Designing a Minibinder for a CGNR Zinc Finger Protein

A phenylalanine near the N-terminus marks one side of the binding site on this zinc finger CGNR domain-containing protein from Actinomycetes. The starting 63-residue binder meets the site with a strand and two helices. All complexes here are modeled, and all binding outcomes are predicted from them rather than measured.

Target: MQFEHDNMVGVHLAVALVNLDSSGSWMPETLEQTLRAHQIRRPHVTGSTSEDIRAWSRLMRPVFEASSQAERCQNINALLADGAASVYLTTHDNLRPHLHFAPDAQDLQSRVKAVTAGGLAIFALQAEGERLGVCALGSCRTAFVDTSRNGRRAYCSPRCANTDAVRRHRDKRR

Starting binder, the first running best: MERYRLYFDGEKVAEFDEEEFEKQVKKSSKIIRAIANGGDLSGFTREEIKIALILFVFIALNQ

Predicted structure:
């Protein structure tokens, strides 16, 4: 058996969930759509599961808001400890000895925790500078990941950068 | 004969044959358990920890 898998999915899912929470659009249906778009299998969201994942999303936001690398690493370590805790609790092995350290396959929340905490940790180990951040436009504060070569992105989008630039230009002229 | 290839952000970060992969899974399990218990990671390299986390995410995505 061969497998090839790109694990940036975890970082992108973390961003998507944090922003879904802050957007005011958090519903079981939008959550299921988000999870499916980020390769989460069997994203059957119940009301209680939806609220548990929303609470997890709120624990993830401080990673993006962190003002220092030490604070960011502390937040990631806490998430990872929680997300890793269920690996040894599974009593079933659907894969022969190769890959069975997963949380309970029927526990959507546990899988989401593992994917997002793991993804953030991998990215923090590879990233230099402040590649995880929130938009510098005060009215926005959208979380983002900076995949550019320089890693110095301050805004979540060019739109927000333009909005802030236009506002500052007008203020200067007054 | 099976080949295992791990990617991150479109870049291949590791490749193993079946025997090497089984050894890597055992090492990664130790690393993930150490993380879960707040344990000492000083015996592992940065690359070993990174690969362990990549495997951890892969397992979670395929469950």
């Amino acid at each position: 058996m061969q497998f090839e898998h790109d694990n940036m999915v975890g970082v992108h899912l973390a961003v998507a969930l944090v922003n879904l929470d802050s957007s005011g659009s958090w519903m079981p249906e939008t959550l299921e759509q988000t999870l499916r778009a980020h390769q989460i299998r069997r994203p059957h969201v119940t009301g209680s599961t939806s609220e548990d994942i929303r609470a997890w999303s709120r624990l993830m936001r401080p990673v993006f808001e962190a003002s220092s690398q030490a604070e960011r690493c502390q937040n990631i370590n806490a998430l990872l400890a929680d997300g890793a805790a269920s690996v040894y609790l599974t009593t079933h092995d659907n894969l022969r000895p190769h890959l069975h350290f997963a949380p309970d396959a029927q526990d959507l929340q546990s899988r989401v925790k593992a994917v997002t905490a793991g993804g953030l940790a991998i990215f923090a180990l590879q990233a230099e500078g402040e590649r995880l951040g929130v938009c510098a436009l005060g009215s926005c504060r959208t979380a983002f990941v900076d995949t550019s070569r320089n890693g110095r992105r301050a805004y979540c989008s060019p739109r927000c950068a333009n909005t802030d630039a236009v506002r500052r230009h007008r203020d200067k002229r007054r | 004969m099976e080949r295992y290839r791990l990617y991150f952000d479109g870049e291949k970060v590791a490749e193993f044959d079946e025997e090497e992969f089984e050894k890597q899974v055992k090492k990664s399990s130790k690393i993930i358990r150490a993380i879960a218990n707040g344990g000492d990671l000083s015996g592992f390299t940065r690359e070993e920890i990174k690969i362990a986390l990549i495997l951890f995410v892969f397992i979670a995505l395929n469950q």

Problem: If the binder carried F8Y/F58N, would its predicted binding get stronger?

Solution: Yes, and this becomes the running best. On the binder's strand, Tyr8 keeps phenylalanine's contacts with target Asn7, Met8, Ile122 and Gln126. In the second helix, Asn58 still meets target Phe3 and His5 but adds a hydrogen bond to Asn7. That bond may help, though neither edit is tested alone.

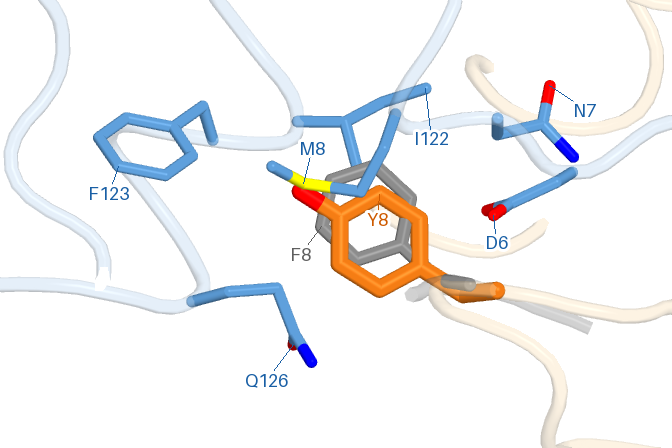
F8Y near target Asn7, Met8, Ile122 and Gln126, with the old side chain gray, the new orange and target residues blue. The close-ups each come from a single predicted structure, whose polar contacts are dashed; only those that persist from model to model count as bonds in the text.

Problem: Following K50Q/L53F, how does predicted binding compare with the running best?

Solution: It is far worse. In the second helix, Gln50 touches target Gln126 as lysine does. Phe53 adds target Leu80 and Leu125 to leucine's partners, Ala121 and Ile122. The ring may crowd this hydrophobic patch, but the edits' effects are not separated.

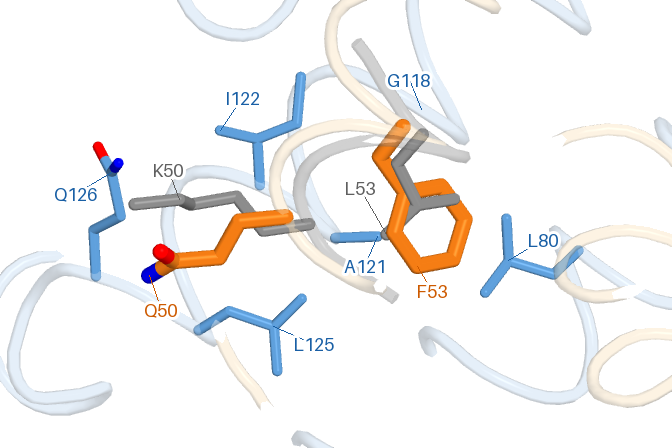
K50Q/L53F near target Leu80, Ala121, Ile122 and Gln126.

Problem: Is predicted binding preserved in the Y8I variant?

Solution: No, it is reduced. Ile8 only grazes target His5 and Asn7, losing tyrosine's packing against Met8, Ile122 and Gln126. Neighboring backbone hydrogen bonds also shift. A short, branched side chain apparently cannot span what the ring covers.

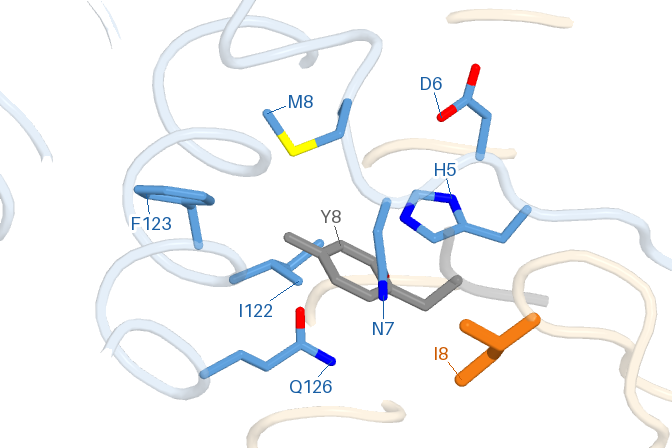
Y8I near target His5, Asn7, Met8 and Ile122.

Problem: Would L61F strengthen predicted binding?

Solution: No, it would weaken it. Near the second helix's end, Phe61 keeps leucine's contacts with target His5, Val9, Gln39 and Val115 and adds Ile40. However, binder Val57 loses Val115, suggesting that the larger ring disturbs nearby packing.

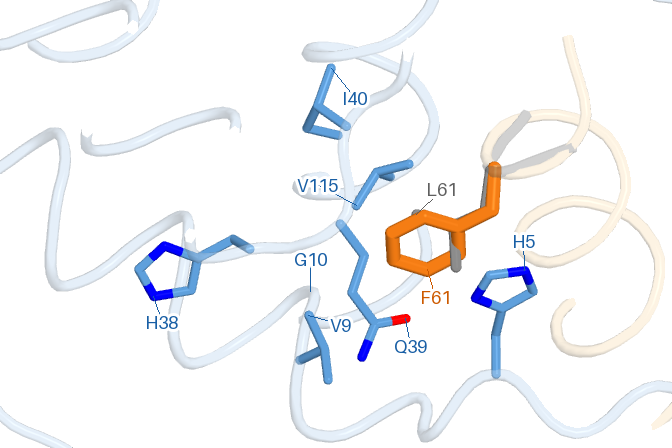
L61F near target His5, Val9, Gln39 and Val115.

Problem: Following I32R, how does the binder compare with the running best?

Solution: It is predicted to bind worse. In the first helix, Ile32 rests against target Val87, whereas Arg32 meets Ala84 instead. Trading a hydrophobic contact for a charge with no partner probably explains the loss.

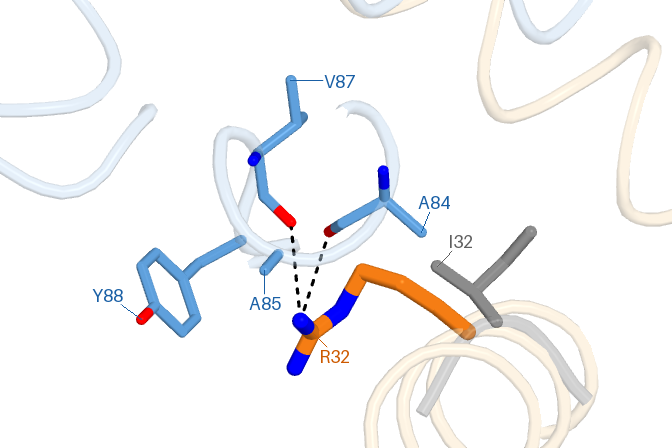
I32R near target Ala84 and Val87.

Problem: Does the K50A/I59S variant preserve predicted binding?

Solution: Yes, essentially, though the running best stays. Ala50 largely gives up lysine's contact with target Gln126. In the second helix, Ser59 loses isoleucine's contact with target Phe101 but still touches Leu99 and hydrogen-bonds to its backbone, which may compensate.

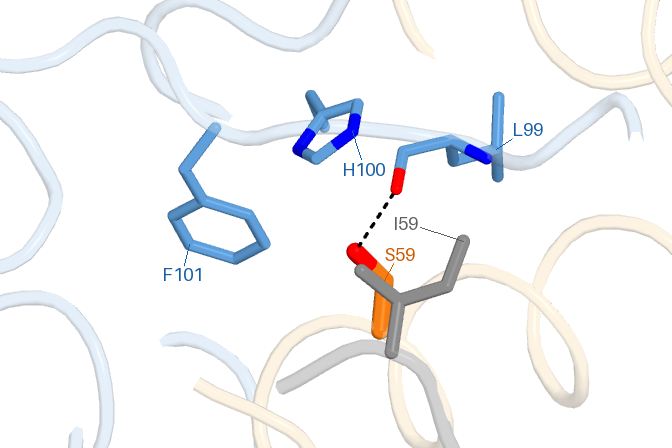
I59S near target Leu99 and Phe101.

Problem: If the binder carried F21I/F56K, would its predicted binding improve?

Solution: No, it would weaken greatly. In the first helix, Ile21 retains the contact with target Phe3. In the second, Phe56 lies against target Ala84, Val87, Ala114 and Gly118, while Lys56 keeps only Val87 and Ala114. A charge on this nonpolar surface is the likelier cause, although it is not isolated.

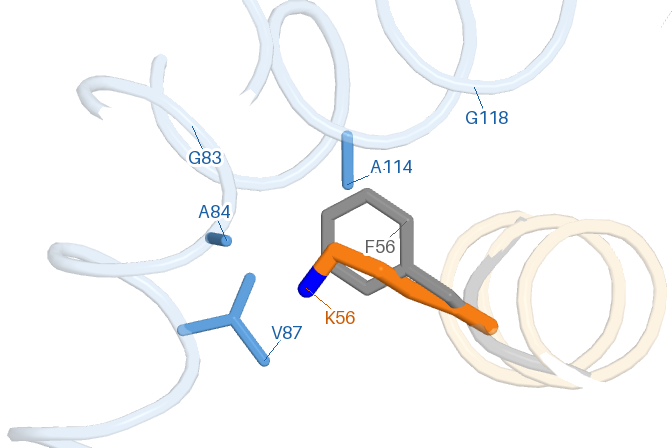
F56K near target Ala84, Val87, Ala114 and Gly118.

Problem: Following L53M, how does predicted binding compare with the running best?

Solution: It is worse. Met53 keeps target Ala121 and Ile122 and also reaches Leu80. As with phenylalanine here, added contact brings no benefit, so leucine's compact, branched shape may simply fit better.

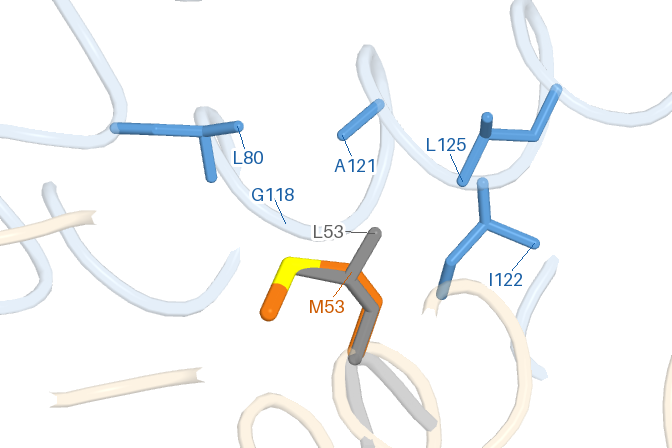
L53M near target Leu80, Ala121 and Ile122.

Problem: Is predicted binding preserved with N58S?

Solution: Yes, it is about the same, and Asn58 stays. Ser58 loses contact with target His5 but still touches Phe3 and hydrogen-bonds to Asn7. That shared bond may matter more than the side chain's length.

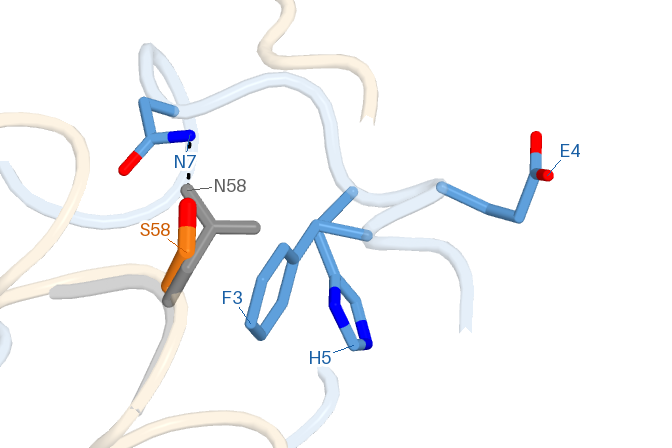
N58S near target Phe3, His5 and Asn7.

Problem: Would Q63N make predicted binding stronger?

Solution: No, it would stay about the same, so Gln63 remains. At the binder's C-terminus, both residues touch target Arg111 and make a backbone hydrogen bond with Arg42. Asn63 trades contact with target Phe101 for Leu99, bonding to its backbone, in what seems an even exchange.

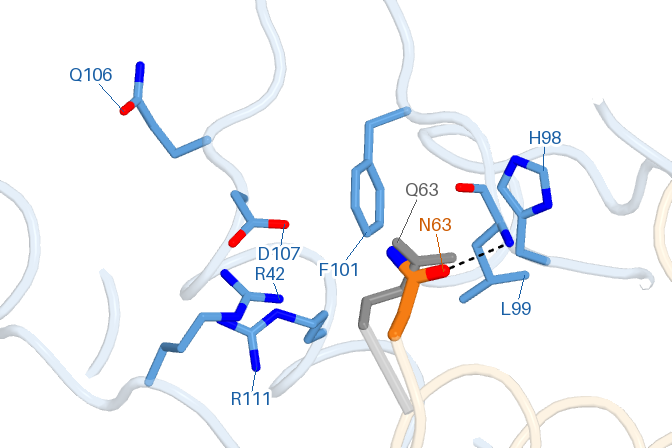
Q63N near target Arg42, Leu99, Phe101 and Arg111.

Problem: Following I49F/I54V, how does the binder compare with the running best?

Solution: It is expected to bind worse. Both edits lie in the second helix. Position 49 only brushes target Leu125 with either residue, while the shorter Val54 nearly loses isoleucine's contacts with target Asn7 and Ile122. Lost reach is a plausible cause, but Phe49 could contribute.

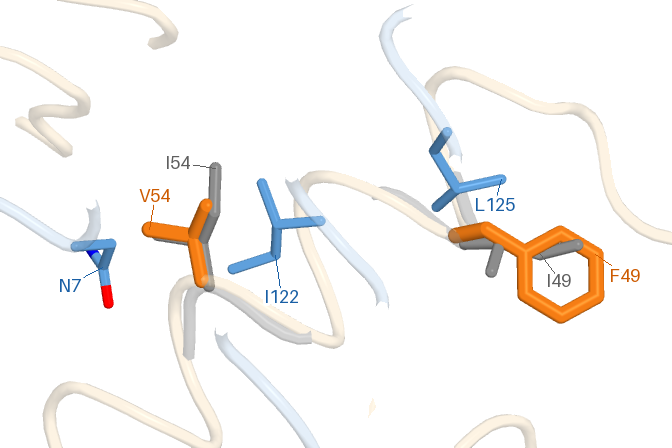
I49F/I54V near target Asn7, Ile122 and Leu125.

Problem: Is predicted binding preserved in the I54M variant?

Solution: It is preserved and improved, making this the running best. Met54 meets the same target residues as isoleucine, Asn7 and Ile122, so its partners alone do not explain the gain. Its longer, flexible chain may settle between them better. Elsewhere, binder Arg33 gains a hydrogen bond to the backbone of target Ala84.

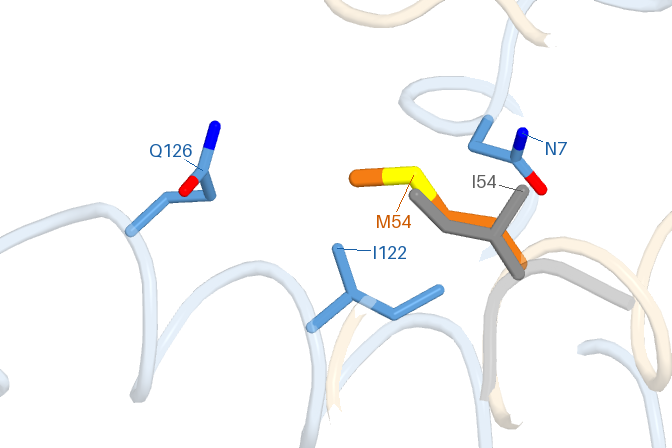
I54M near target Asn7, Ile122 and Gln126.

Problem: If the binder carried L55I, would its predicted binding get stronger?

Solution: No, it would change little, and Leu55 stays. This second-helix leucine has no consistent target contact, and isoleucine only skims target Phe3, so little seems at stake.

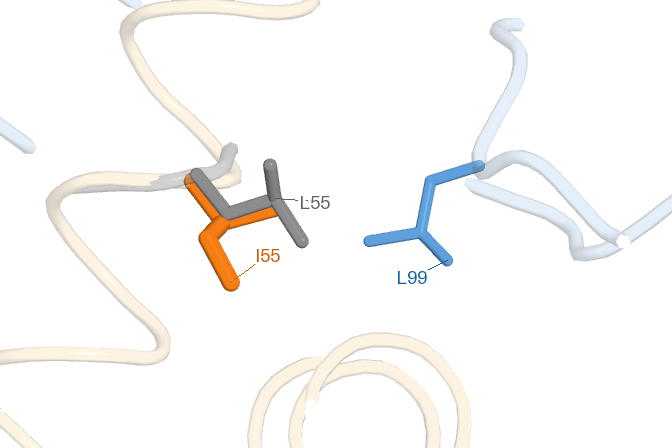
L55I near target Leu99.

Problem: Following E22D/A34K, how does predicted binding compare with the running best?

Solution: It is comparable, and neither edit is kept. Neither first-helix position holds a lasting target contact before or after. Binder Arg33 loses its hydrogen bonds to the backbone of target Ala84 and Val87, suggesting that they are dispensable.

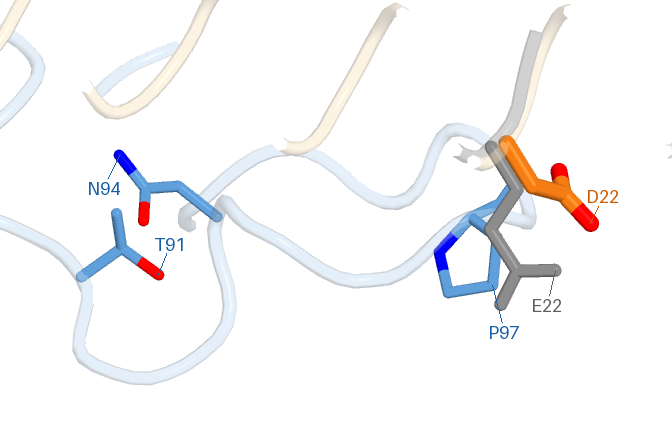
E22D near target Thr91, Asn94 and Pro97.

Problem: Is predicted binding preserved with E22D alone?

Solution: Yes, essentially, and Glu22 stays. Shortening the side chain retains its negative charge, and neither residue steadily engages the target.

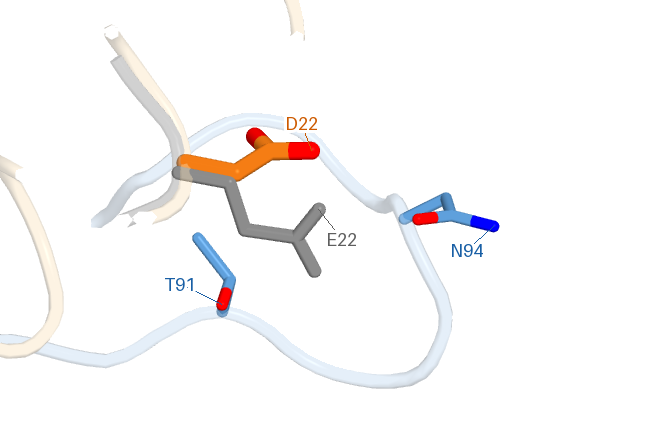
E22D near target Thr91 and Asn94.

Problem: Would K50L strengthen predicted binding?

Solution: No, it would stay about the same, and Lys50 remains. Leu50 keeps contact with target Leu125 and Gln126 and adds Ile122, but loses lysine's hydrogen bond to Gln126. Extra hydrophobic packing may offset the missing bond.

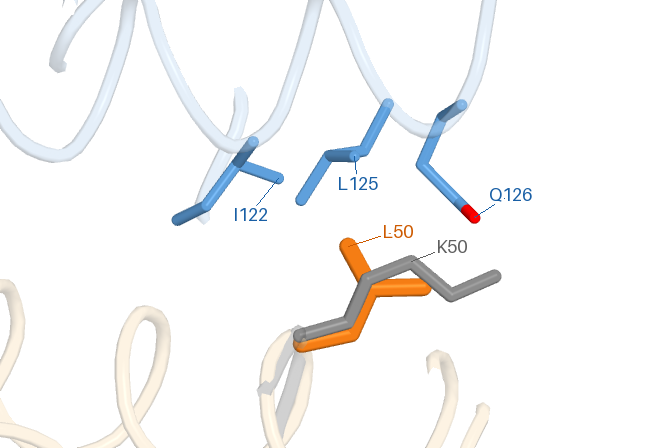
K50L near target Ile122, Leu125 and Gln126.

The best design overall carries F8Y/I54M/F58N. It is predicted to bind far better than the starting binder, with a confidently modeled interface.

Final binder: MERYRLYYDGEKVAEFDEEEFEKQVKKSSKIIRAIANGGDLSGFTREEIKIALMLFVNIALNQ

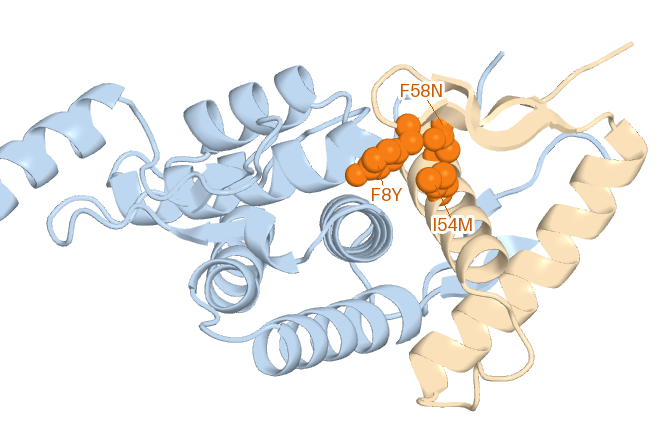
The final complex, with the target pale blue, the binder pale orange and side chains that differ from the start as orange spheres.

The predictions favor closely fitted hydrophobic side chains against the target's helices. On the binder, that means leucine at 53 against target Ala121 and Ile122, methionine at 54 against Asn7 and Ile122, and leucine at 61 against Val9 and Val115. Isoleucine at 32, and probably phenylalanine at 56, suit the nonpolar surface around target Val87. Toward the target's N-terminus, the predictions favor an aromatic ring at binder position 8 and a small polar residue at 58 that can hydrogen-bond to target Asn7.

Binder positions 22, 34, 50, 55, 59 and 63 appear more tolerant. The models argue against lengthening or enlarging binder residues 53 and 61, shortening 8 or probably 54, and placing a positive charge at 32 or probably 56. Touching more target residues does not by itself improve predicted binding.